Scientist: What surface does this nanobody cover on its target, a class I SAM-dependent methyltransferase from Pseudomonadota?

The target: MNDLNKFDSIKGFLAHEEGLFLYELTKKYCLKNFAVEVGSYCGKSACYIGQACKENKTYLMTIDHHRGSEEQQYGEEYFDPDEYNYEKEIVDTLPTLLKNIQKFQFEEVILPIVNSSELASKEIQNNIDLVFIDGSHTFESARKDYVSWKNKIRIGGILAIHDVYNSEVEGGQAPREIYEKALSENFKLLKRVNSLVALLRIT

The starting binder: DVQLQASGGGSVQAGGSLRLSCVASQNLDKFYSLGWYRQVPGSQRERVALINGRVAFYAGSVEGRFTISRDNAKNSIYLQMNNLKPEDSAVYYCRARDSRFYWGQGTQVTVSS

Modelled complex:
């Protein structure tokens, strides 16, 4: 097993044990086709997933417009000063993602798609082995992500969702809504680590 | 495992000042956002001020009157509240955030007319 602790230096909300969980899921379930991550930010989760894809000789497509979600804008709760271009007055996470991809030598494994989740989903083929949703924390954006990607996952494939919290005191509730929706539809809970849930597509 | 202890509340006349303190059990650099929220009975907690790294943001109702600051050596954040108004009366909570929210116990601020 590679030393995955090296990815913990990448800026992002993913806990080490959640990253290990993504790696293990991807190693087990992403053997034939490819993985998709919705919301790559600076690439922390992408590197954990990408390492497993590299070992399996599959690949990861990351989907992010890199301009930040509504809650990441200047003055908003999730604003990150380190990822803000003060000259252009825009959030821009793409340079940091590309730097991390190069640093860890994932250029042939991680394929960044700089676009909205909805538009990208229209052009990406079905039978995806694993989709990881780590995008916006607004209810509207989370619902669009789930609807855009839920049916592209193969039967027996994985839907992983980050930031699922049991209460408003613990965190935002938009990812929980799509988690509960998925459970009511074609998915069953496989395992949960902290705020990260993995669902298996059964139909 | 993350503990936050807020203090510094009290009663003050309108126009007065108070300084709230919040001590964290861990280094402040482990968190992406630190802030102060307030709540009156029957309402949702509302954001008062955030400090994300070195960049501070304020609710419009307190801008120019309140100042958030941090002292990494003391694992502490502060809220300096000047020119207090009766509508600032609330329970004030400090919050630290990574992907999860960590809340302090509240401290009561009461501003009389």
């Amino acid at each position: 097993m590679n030393d995955l602790n090296k990815f913990d230096s990448i800026k992002g909300f993913l806990a080490h044990e959640e990253g290990l969980f993504l790696y293990e899921l991807t190693k087990k379930y992403c053997l034939k086709n490819f993985a998709v991550e919705v919301g790559s930010y600076c690439g922390k989760s992408a590197c954990y997933i990408g390492q497993a894809c590299k070992e399996n000789k599959t690949y990861l497509m990351t989907i992010d417009h890199h301009r930040g979600s509504e809650e990441q804008q200047y003055g908003e709760e999730y604003f990150d000063p380190d990822e803000y271009n003060y000259e252009k007055e825009i959030v821009d996470t793409l340079p940091t993602l590309l730097k991390n991809i190069q640093k860890f030598q994932f250029e042939e494994v991680i394929l960044p798609i700089v676009n909205s989740s909805e538009l990208a989903s229209k052009e990406i083929q079905n039978n995806i082995d694993l989709v990881f949703i780590d995008g916006s924390h607004t209810f509207e954006s989370a619902r669009k992500d789930y609807v855009s990607w839920k049916n592209k996952i193969r039967i027996g494939g994985i839907l992983a969702i980050h930031d699922v919290y049991n209460s408003e005191v613990e965190g935002g509730q938009a990812p929980r809504e799509i988690y509960e929706k998925a459970l009511s539809e074609n998915f069953k809970l496989l395992k949960r680590v902290n705020s990260l849930v993995a669902l298996l597509r059964i139909t | 495992d993350v503990q936050l202890q807020a203090s510094g509340g009290g009663s003050v006349q309108a126009g007065g000042s108070l300084r709230l303190s919040c001590v964290a059990s861990q280094n402040l650099d482990k968190f992406y956002s630190l802030g102060w929220y307030r709540q009156v009975p029957g309402s949702q907690r509302e954001r008062v001020a955030l400090i994300n790294g070195r960049v501070a943001f304020y609710a419009g109702s307190v801008e120019g009157r309140f100042t958030i600051s941090r002292d990494n050596a003391k694992n502490s954040i502060y809220l300096q509240m000047n020119n207090l108004k009766p509508e600032d009366s609330a329970v004030y909570y400090c919050r630290a955030r990574d992907s999860r929210f960590y809340w302090g116990q509240g401290t009561q601020v009461t501003v009389s007319s």

Colleague: A patch of loops mixing aromatic rings, acidic side chains and exposed backbone. The structures and effects on binding are computed estimates, not measurements. Numbering runs sequentially along each chain, with no antibody scheme.

Scientist: The starting binder is our first incumbent, the best design so far. Which binds more strongly, it or N52A?

Colleague: The incumbent, by prediction. Binder N52, in CDR2, hydrogen-bonds to the backbone of target E77 and F79 and rests against P81. Alanine lacks the amide for those bonds, and the variant has no reliable pose.

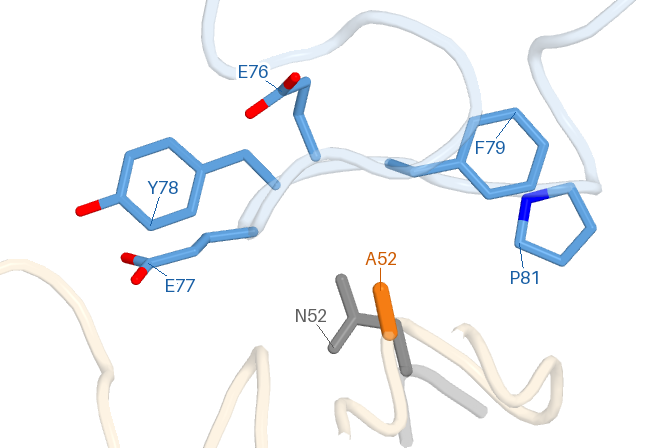
N52A near target E77, F79 and P81, with the old side chain gray, the new one orange and the target blue. Only one of the repeated predictions is pictured each time, with dashes for its possible hydrogen bonds; a bond that most other predictions lack is treated as absent in the text.

Scientist: Is N52Y likely to hurt the interaction?

Colleague: Yes, it likely hurts badly. The pose is uncertain, but tyrosine is presumably too long to bond where the compact amide does.

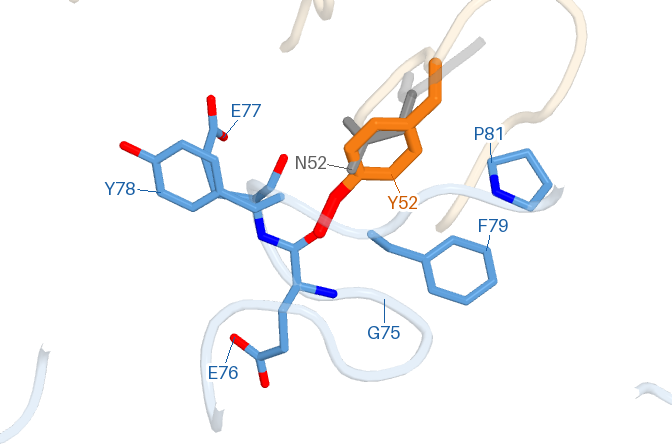
N52Y near target E77, F79 and P81.

Scientist: Evaluate N52E, F57I, R97H and F101L together.

Colleague: A much worse binder, as modelled. Besides losing N52, this step replaces binder F57, which lies against target Y74, G75 and F79. In CDR3, it alters R97, on target Y78, and F101, on target V169, E170 and G171. Without a dependable pose, no single edit can be blamed.

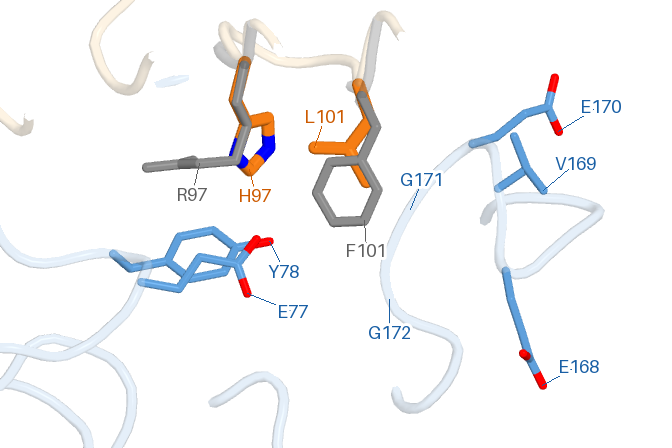
F101L and R97H laid onto the incumbent's pose, near target Y78, V169 and E170.

Scientist: How does the step with Y32I, R95N, D98W and S99M rank?

Colleague: The incumbent is predicted to be far stronger. Binder Y32, in CDR1, covers target G12 and F13 and bonds to the G12 backbone. In CDR3, R95 forms a salt bridge with target E77, S99 bonds to target Y165, and D98 only grazes target F13. Losing polar groups while adding bulk may explain it, though the variant's placement is unclear.

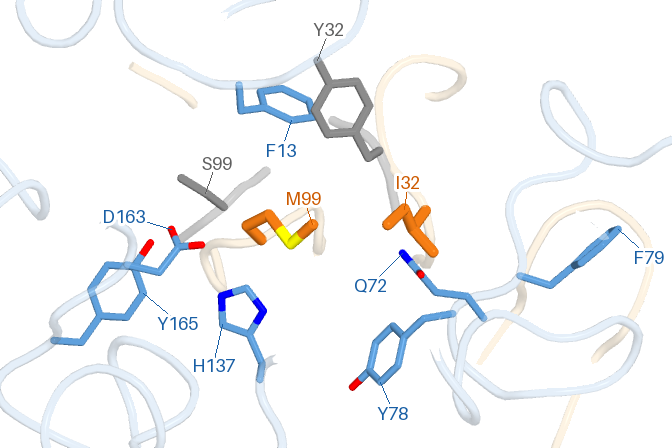
S99M and Y32I near target F13, Y78 and Y165.

Scientist: Would N52G weaken binding?

Colleague: Yes, the expected loss is large, and no firm pose emerges. Glycine removes the amide and may loosen CDR2. Since both smaller and larger replacements lose, I infer that asparagine's particular shape and bonding matter.

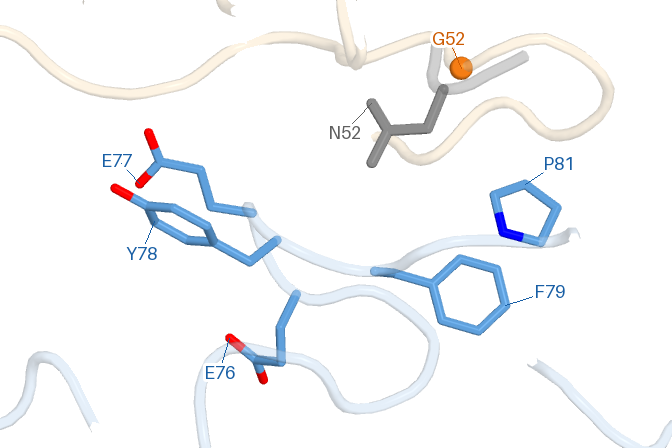
N52G laid onto the incumbent's pose, near target E77, F79 and P81.

Scientist: N52A, V55F, D98S and F101P: better, worse or equivalent?

Colleague: Far worse in the prediction, with the binding mode unresolved. N52A already loses alone. Here a ring also replaces binder V55, in CDR2 against target P81, and proline removes the backbone NH at binder 101, whose backbone bonds with target E170. Their shares can't be separated.

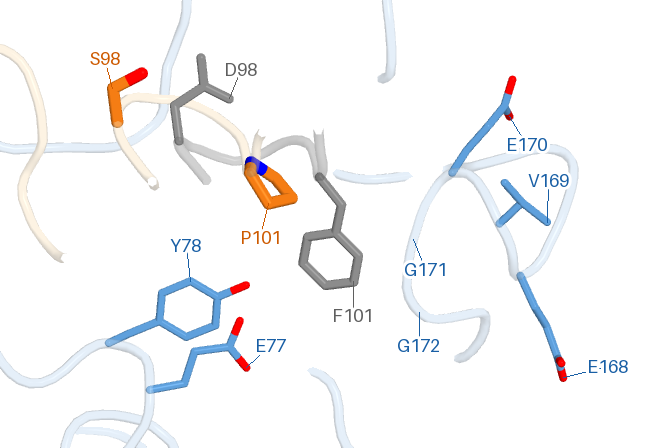
F101P and D98S near target Y78, V169 and E170.

Scientist: Rank Y32Q, F57L, R97K and D98A against the incumbent.

Colleague: The incumbent appears stronger. The binder gives up the rings lying on target F13 and Y74, and lysine lacks arginine's flat end for resting on target Y78. Poorer packing is plausible, but there is no trustworthy pose to confirm it.

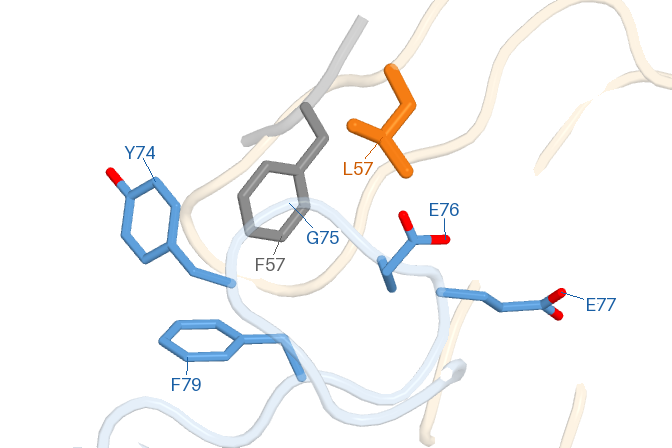
F57L near target Y74, G75 and F79.

Scientist: Do F57V, R97K, S99P and F101N harm the interaction?

Colleague: Yes, probably severely. Binder 57 and 101 lose their rings, and proline at 99 has neither the hydroxyl nor the backbone NH that serine can offer target Y165. The variant can't be placed confidently, so these remain suspects.

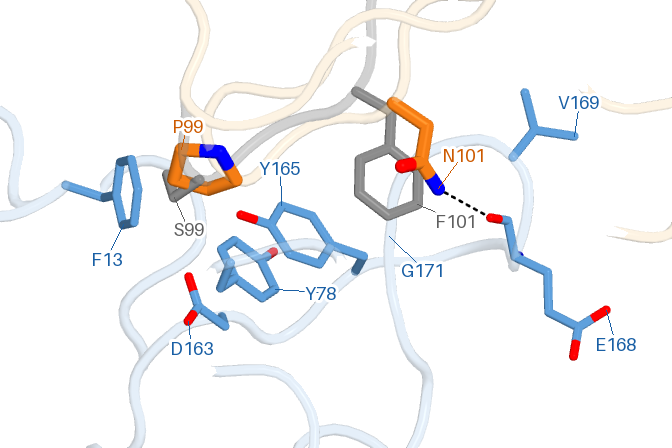
F101N and S99P near target F13, Y165 and V169.

Scientist: What about Y32F, L50S, R95P and S99T?

Colleague: A much worse binder, computationally, with no settled pose. Binder L50, in CDR2, and R95 both press against target E77, so this step plausibly strips that glutamate of cover and its charge partner. The subtler edits, removing a hydroxyl at binder 32 and adding a methyl at 99, may contribute too.

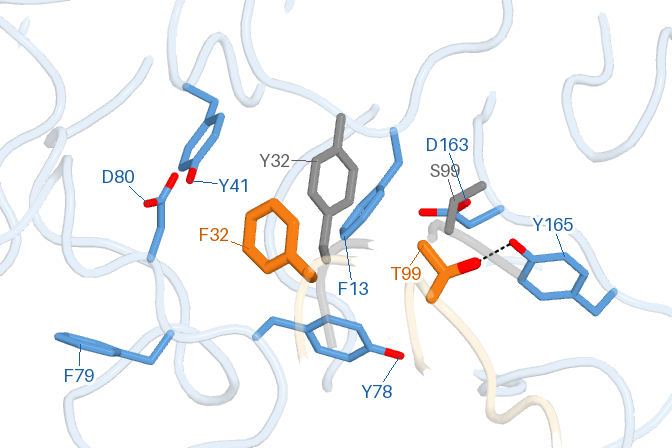
Y32F and S99T near target F13, Y78 and Y165.

Scientist: Which is stronger, F101P alone or the incumbent?

Colleague: The incumbent comes out ahead in the prediction. The variant's pose is doubtful, but proline presumably sacrifices both the ring's packing on target V169 through G171 and the backbone bond to E170.

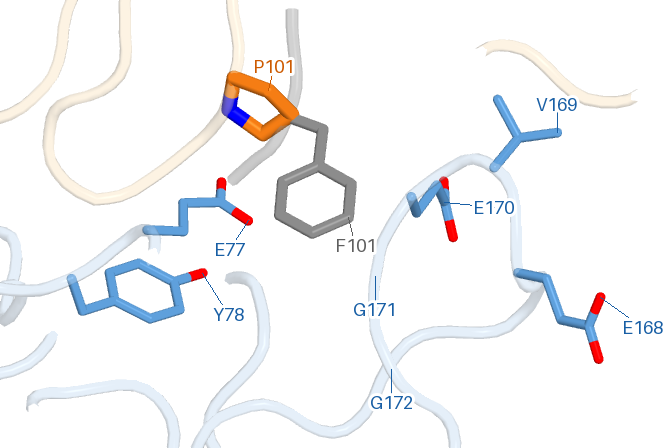
F101P near target V169, E170 and G171.

Scientist: Is S99V likely to hurt?

Colleague: Yes, the predicted drop is large. Binder S99 sits against target F13 while bonding to Y165. Valine has no hydroxyl, and its branch may crowd the spot, though no clear pose shows that.

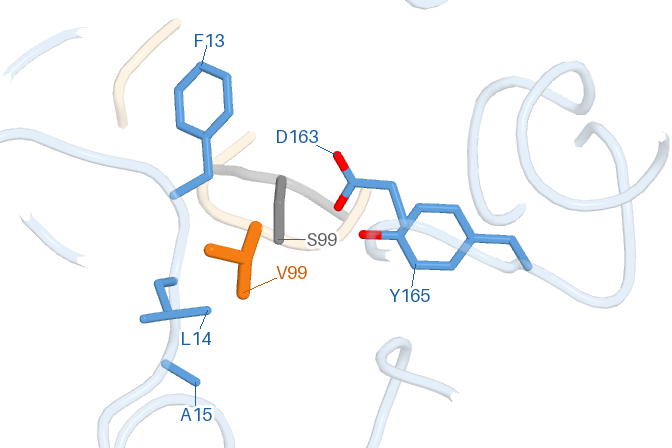
S99V laid onto the incumbent's pose, near target F13 and Y165.

Scientist: Evaluate Y32P, N52D, D98E and F101P.

Colleague: Modelled as far worse, and without a convincing pose. Aspartate at binder 52 keeps asparagine's size, but can't donate hydrogen bonds and brings negative charge to an acidic loop. The prolines may also reshape CDR1 and CDR3.

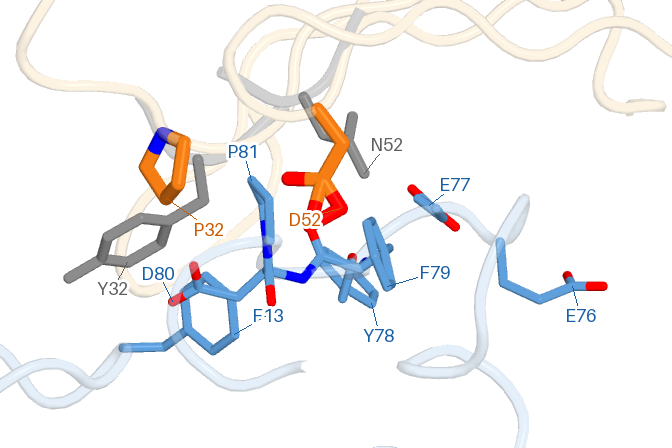
N52D and Y32P near target F13, E77 and F79.

Scientist: Rank Y32L, V55I, R97I and F101P against the incumbent.

Colleague: The variant appears far stronger and becomes the incumbent, carrying all these edits forward. Binder L32 gives up target G12 but packs against F13, Y78 and D80. I55 keeps target P81 and reaches Y86, while I97 rests on target E77 as well as Y78. Binder S33 gains a hydrogen bond to target E77's backbone, framework Y37 one to E77, and N52 one to E76's backbone. Meanwhile, binder R95 stops packing on target E77, and R100 on Y165.

Scientist: Even with F101P?

Colleague: Yes, though P101 has no consistent target contact. Perhaps the aliphatic side chains seat the binder more snugly around target E77 and Y78, outweighing that loss. No individual edit can take the credit.

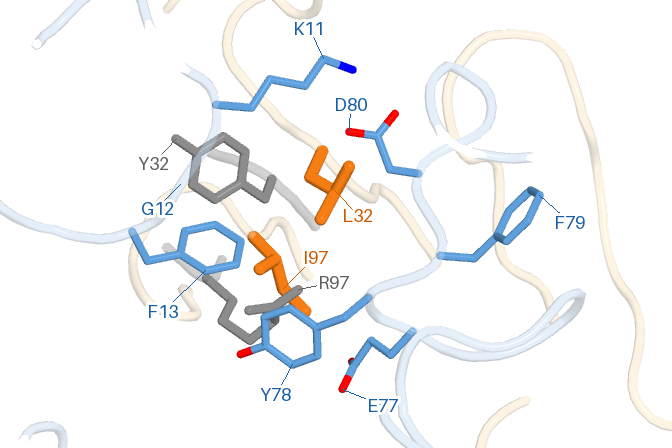
Y32L and R97I near target F13, E77, Y78 and D80.

Scientist: Would L32Y, N52A, I97R and D98S hurt this incumbent?

Colleague: Yes, they likely do. Binder Y32 keeps target F13 and Y78 but misses D80, A52 merely brushes the loop that asparagine bonds to, and I55 loses target Y86. Binder R97 gains a salt bridge to target E77 and a hydrogen bond to Y78, which S98's backbone also bonds to. Those gains apparently don't cover the losses, consistent with N52A alone.

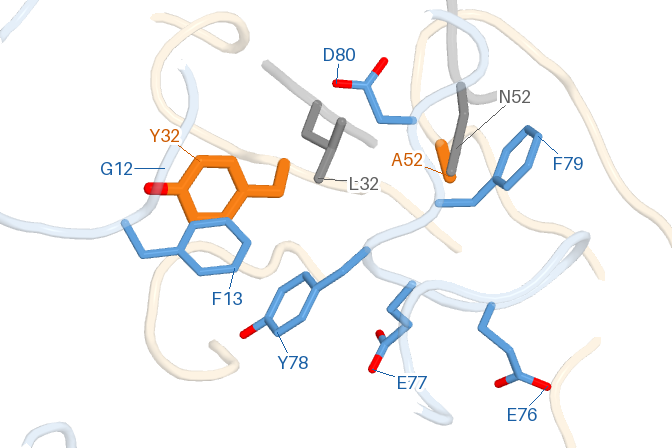
L32Y and N52A near target F13, E77, Y78 and F79.

Scientist: L32S, L50F, F57I and S99T: better, worse or equivalent?

Colleague: Far worse, as computed. Serine offers little to pack against target F13 and Y78, a ring at binder 50 may crowd target E77, and isoleucine lacks the flat face that F57 lays on target Y74 and F79. Threonine adds a branch beside target F13. With the pose unsettled, the cause stays open.

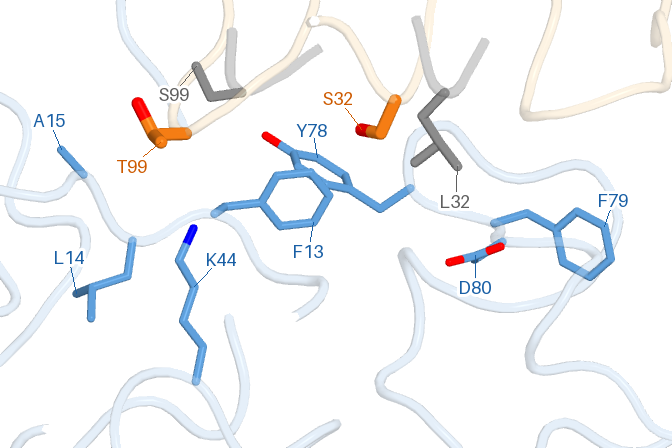
L32S and S99T near target F13, Y78 and D80.

Scientist: Which is stronger, the incumbent or L32Y, N52A, I55V and D98F?

Colleague: The incumbent, by a wide predicted margin. This step removes binder N52's amide, reverts the side chains that reach target D80 and Y86, and adds bulk at binder 98. Any could matter, as no credible pose emerges.

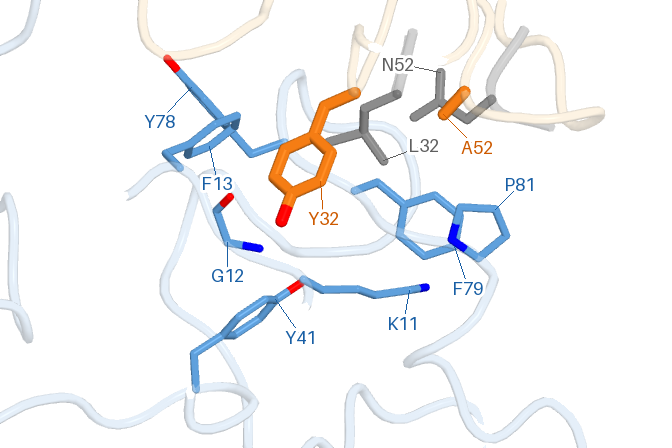
L32Y and N52A near target F13, Y78, F79 and P81.

Scientist: Is D98G likely to hurt?

Colleague: No, it should help, and it becomes the incumbent. Either residue only skims target F13, so direct contact doesn't explain the gain. Binder R95 and R100 regain packing on target E77 and Y165, and P101 now meets target G171, although N52 loses its bond to E77's backbone. Glycine may let CDR3 settle better, and removing a negative charge may suit this acidic surface.

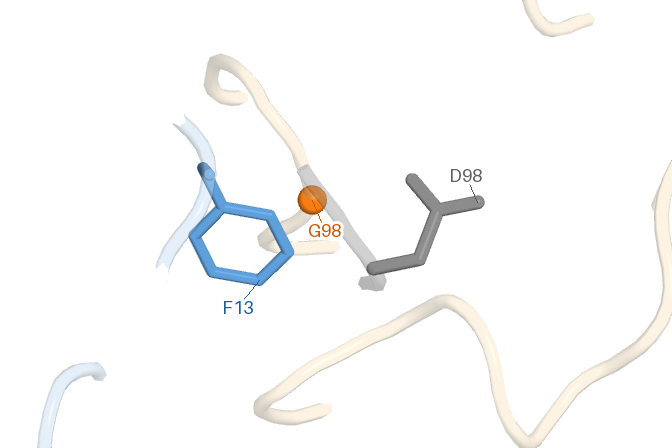
D98G near target F13.

Scientist: Which design is best overall?

Colleague: The one carrying Y32L, V55I, R97I, D98G and F101P. It is predicted to bind far better than the start, with moderate confidence in its interface.

Its sequence: DVQLQASGGGSVQAGGSLRLSCVASQNLDKFLSLGWYRQVPGSQRERVALINGRIAFYAGSVEGRFTISRDNAKNSIYLQMNNLKPEDSAVYYCRAIGSRPYWGQGTQVTVSS

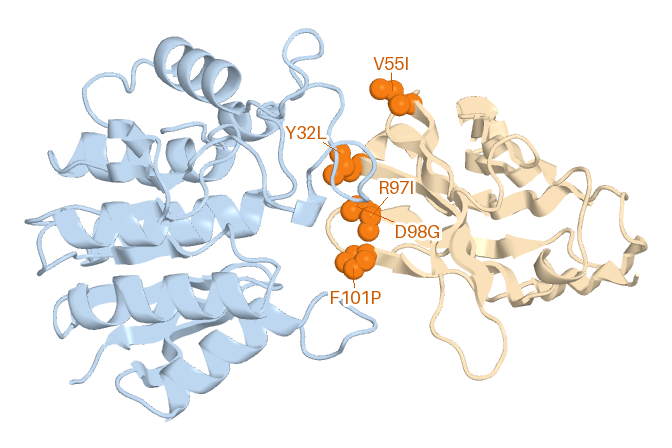
The final complex, with the target pale blue, the binder pale orange and side chains that differ from the start as orange spheres.

Scientist: So what does this target want from a binder?

Colleague: The predictions favor a close fit around the target loop from Y74 to P81. Binder N52 supplies a compact amide for its backbone. Binder R47 and R95 pair with target E76 and E77, and S33 and Y37 add hydrogen bonds to E77. Around these lie a ring at binder 57 and aliphatic side chains at 32, 50, 55 and 97, though their individual contributions are untested.

In CDR3, the predictions favor glycine over aspartate at 98 and a small, polar serine at 99, by target F13 and Y165, with binder R100 covering target Y165 and E170. They argue against replacing N52, putting valine at 99, or introducing F101P on its own. Extra polar contacts at binder 97 and 98 don't appear to make up for a looser hold on the central loop.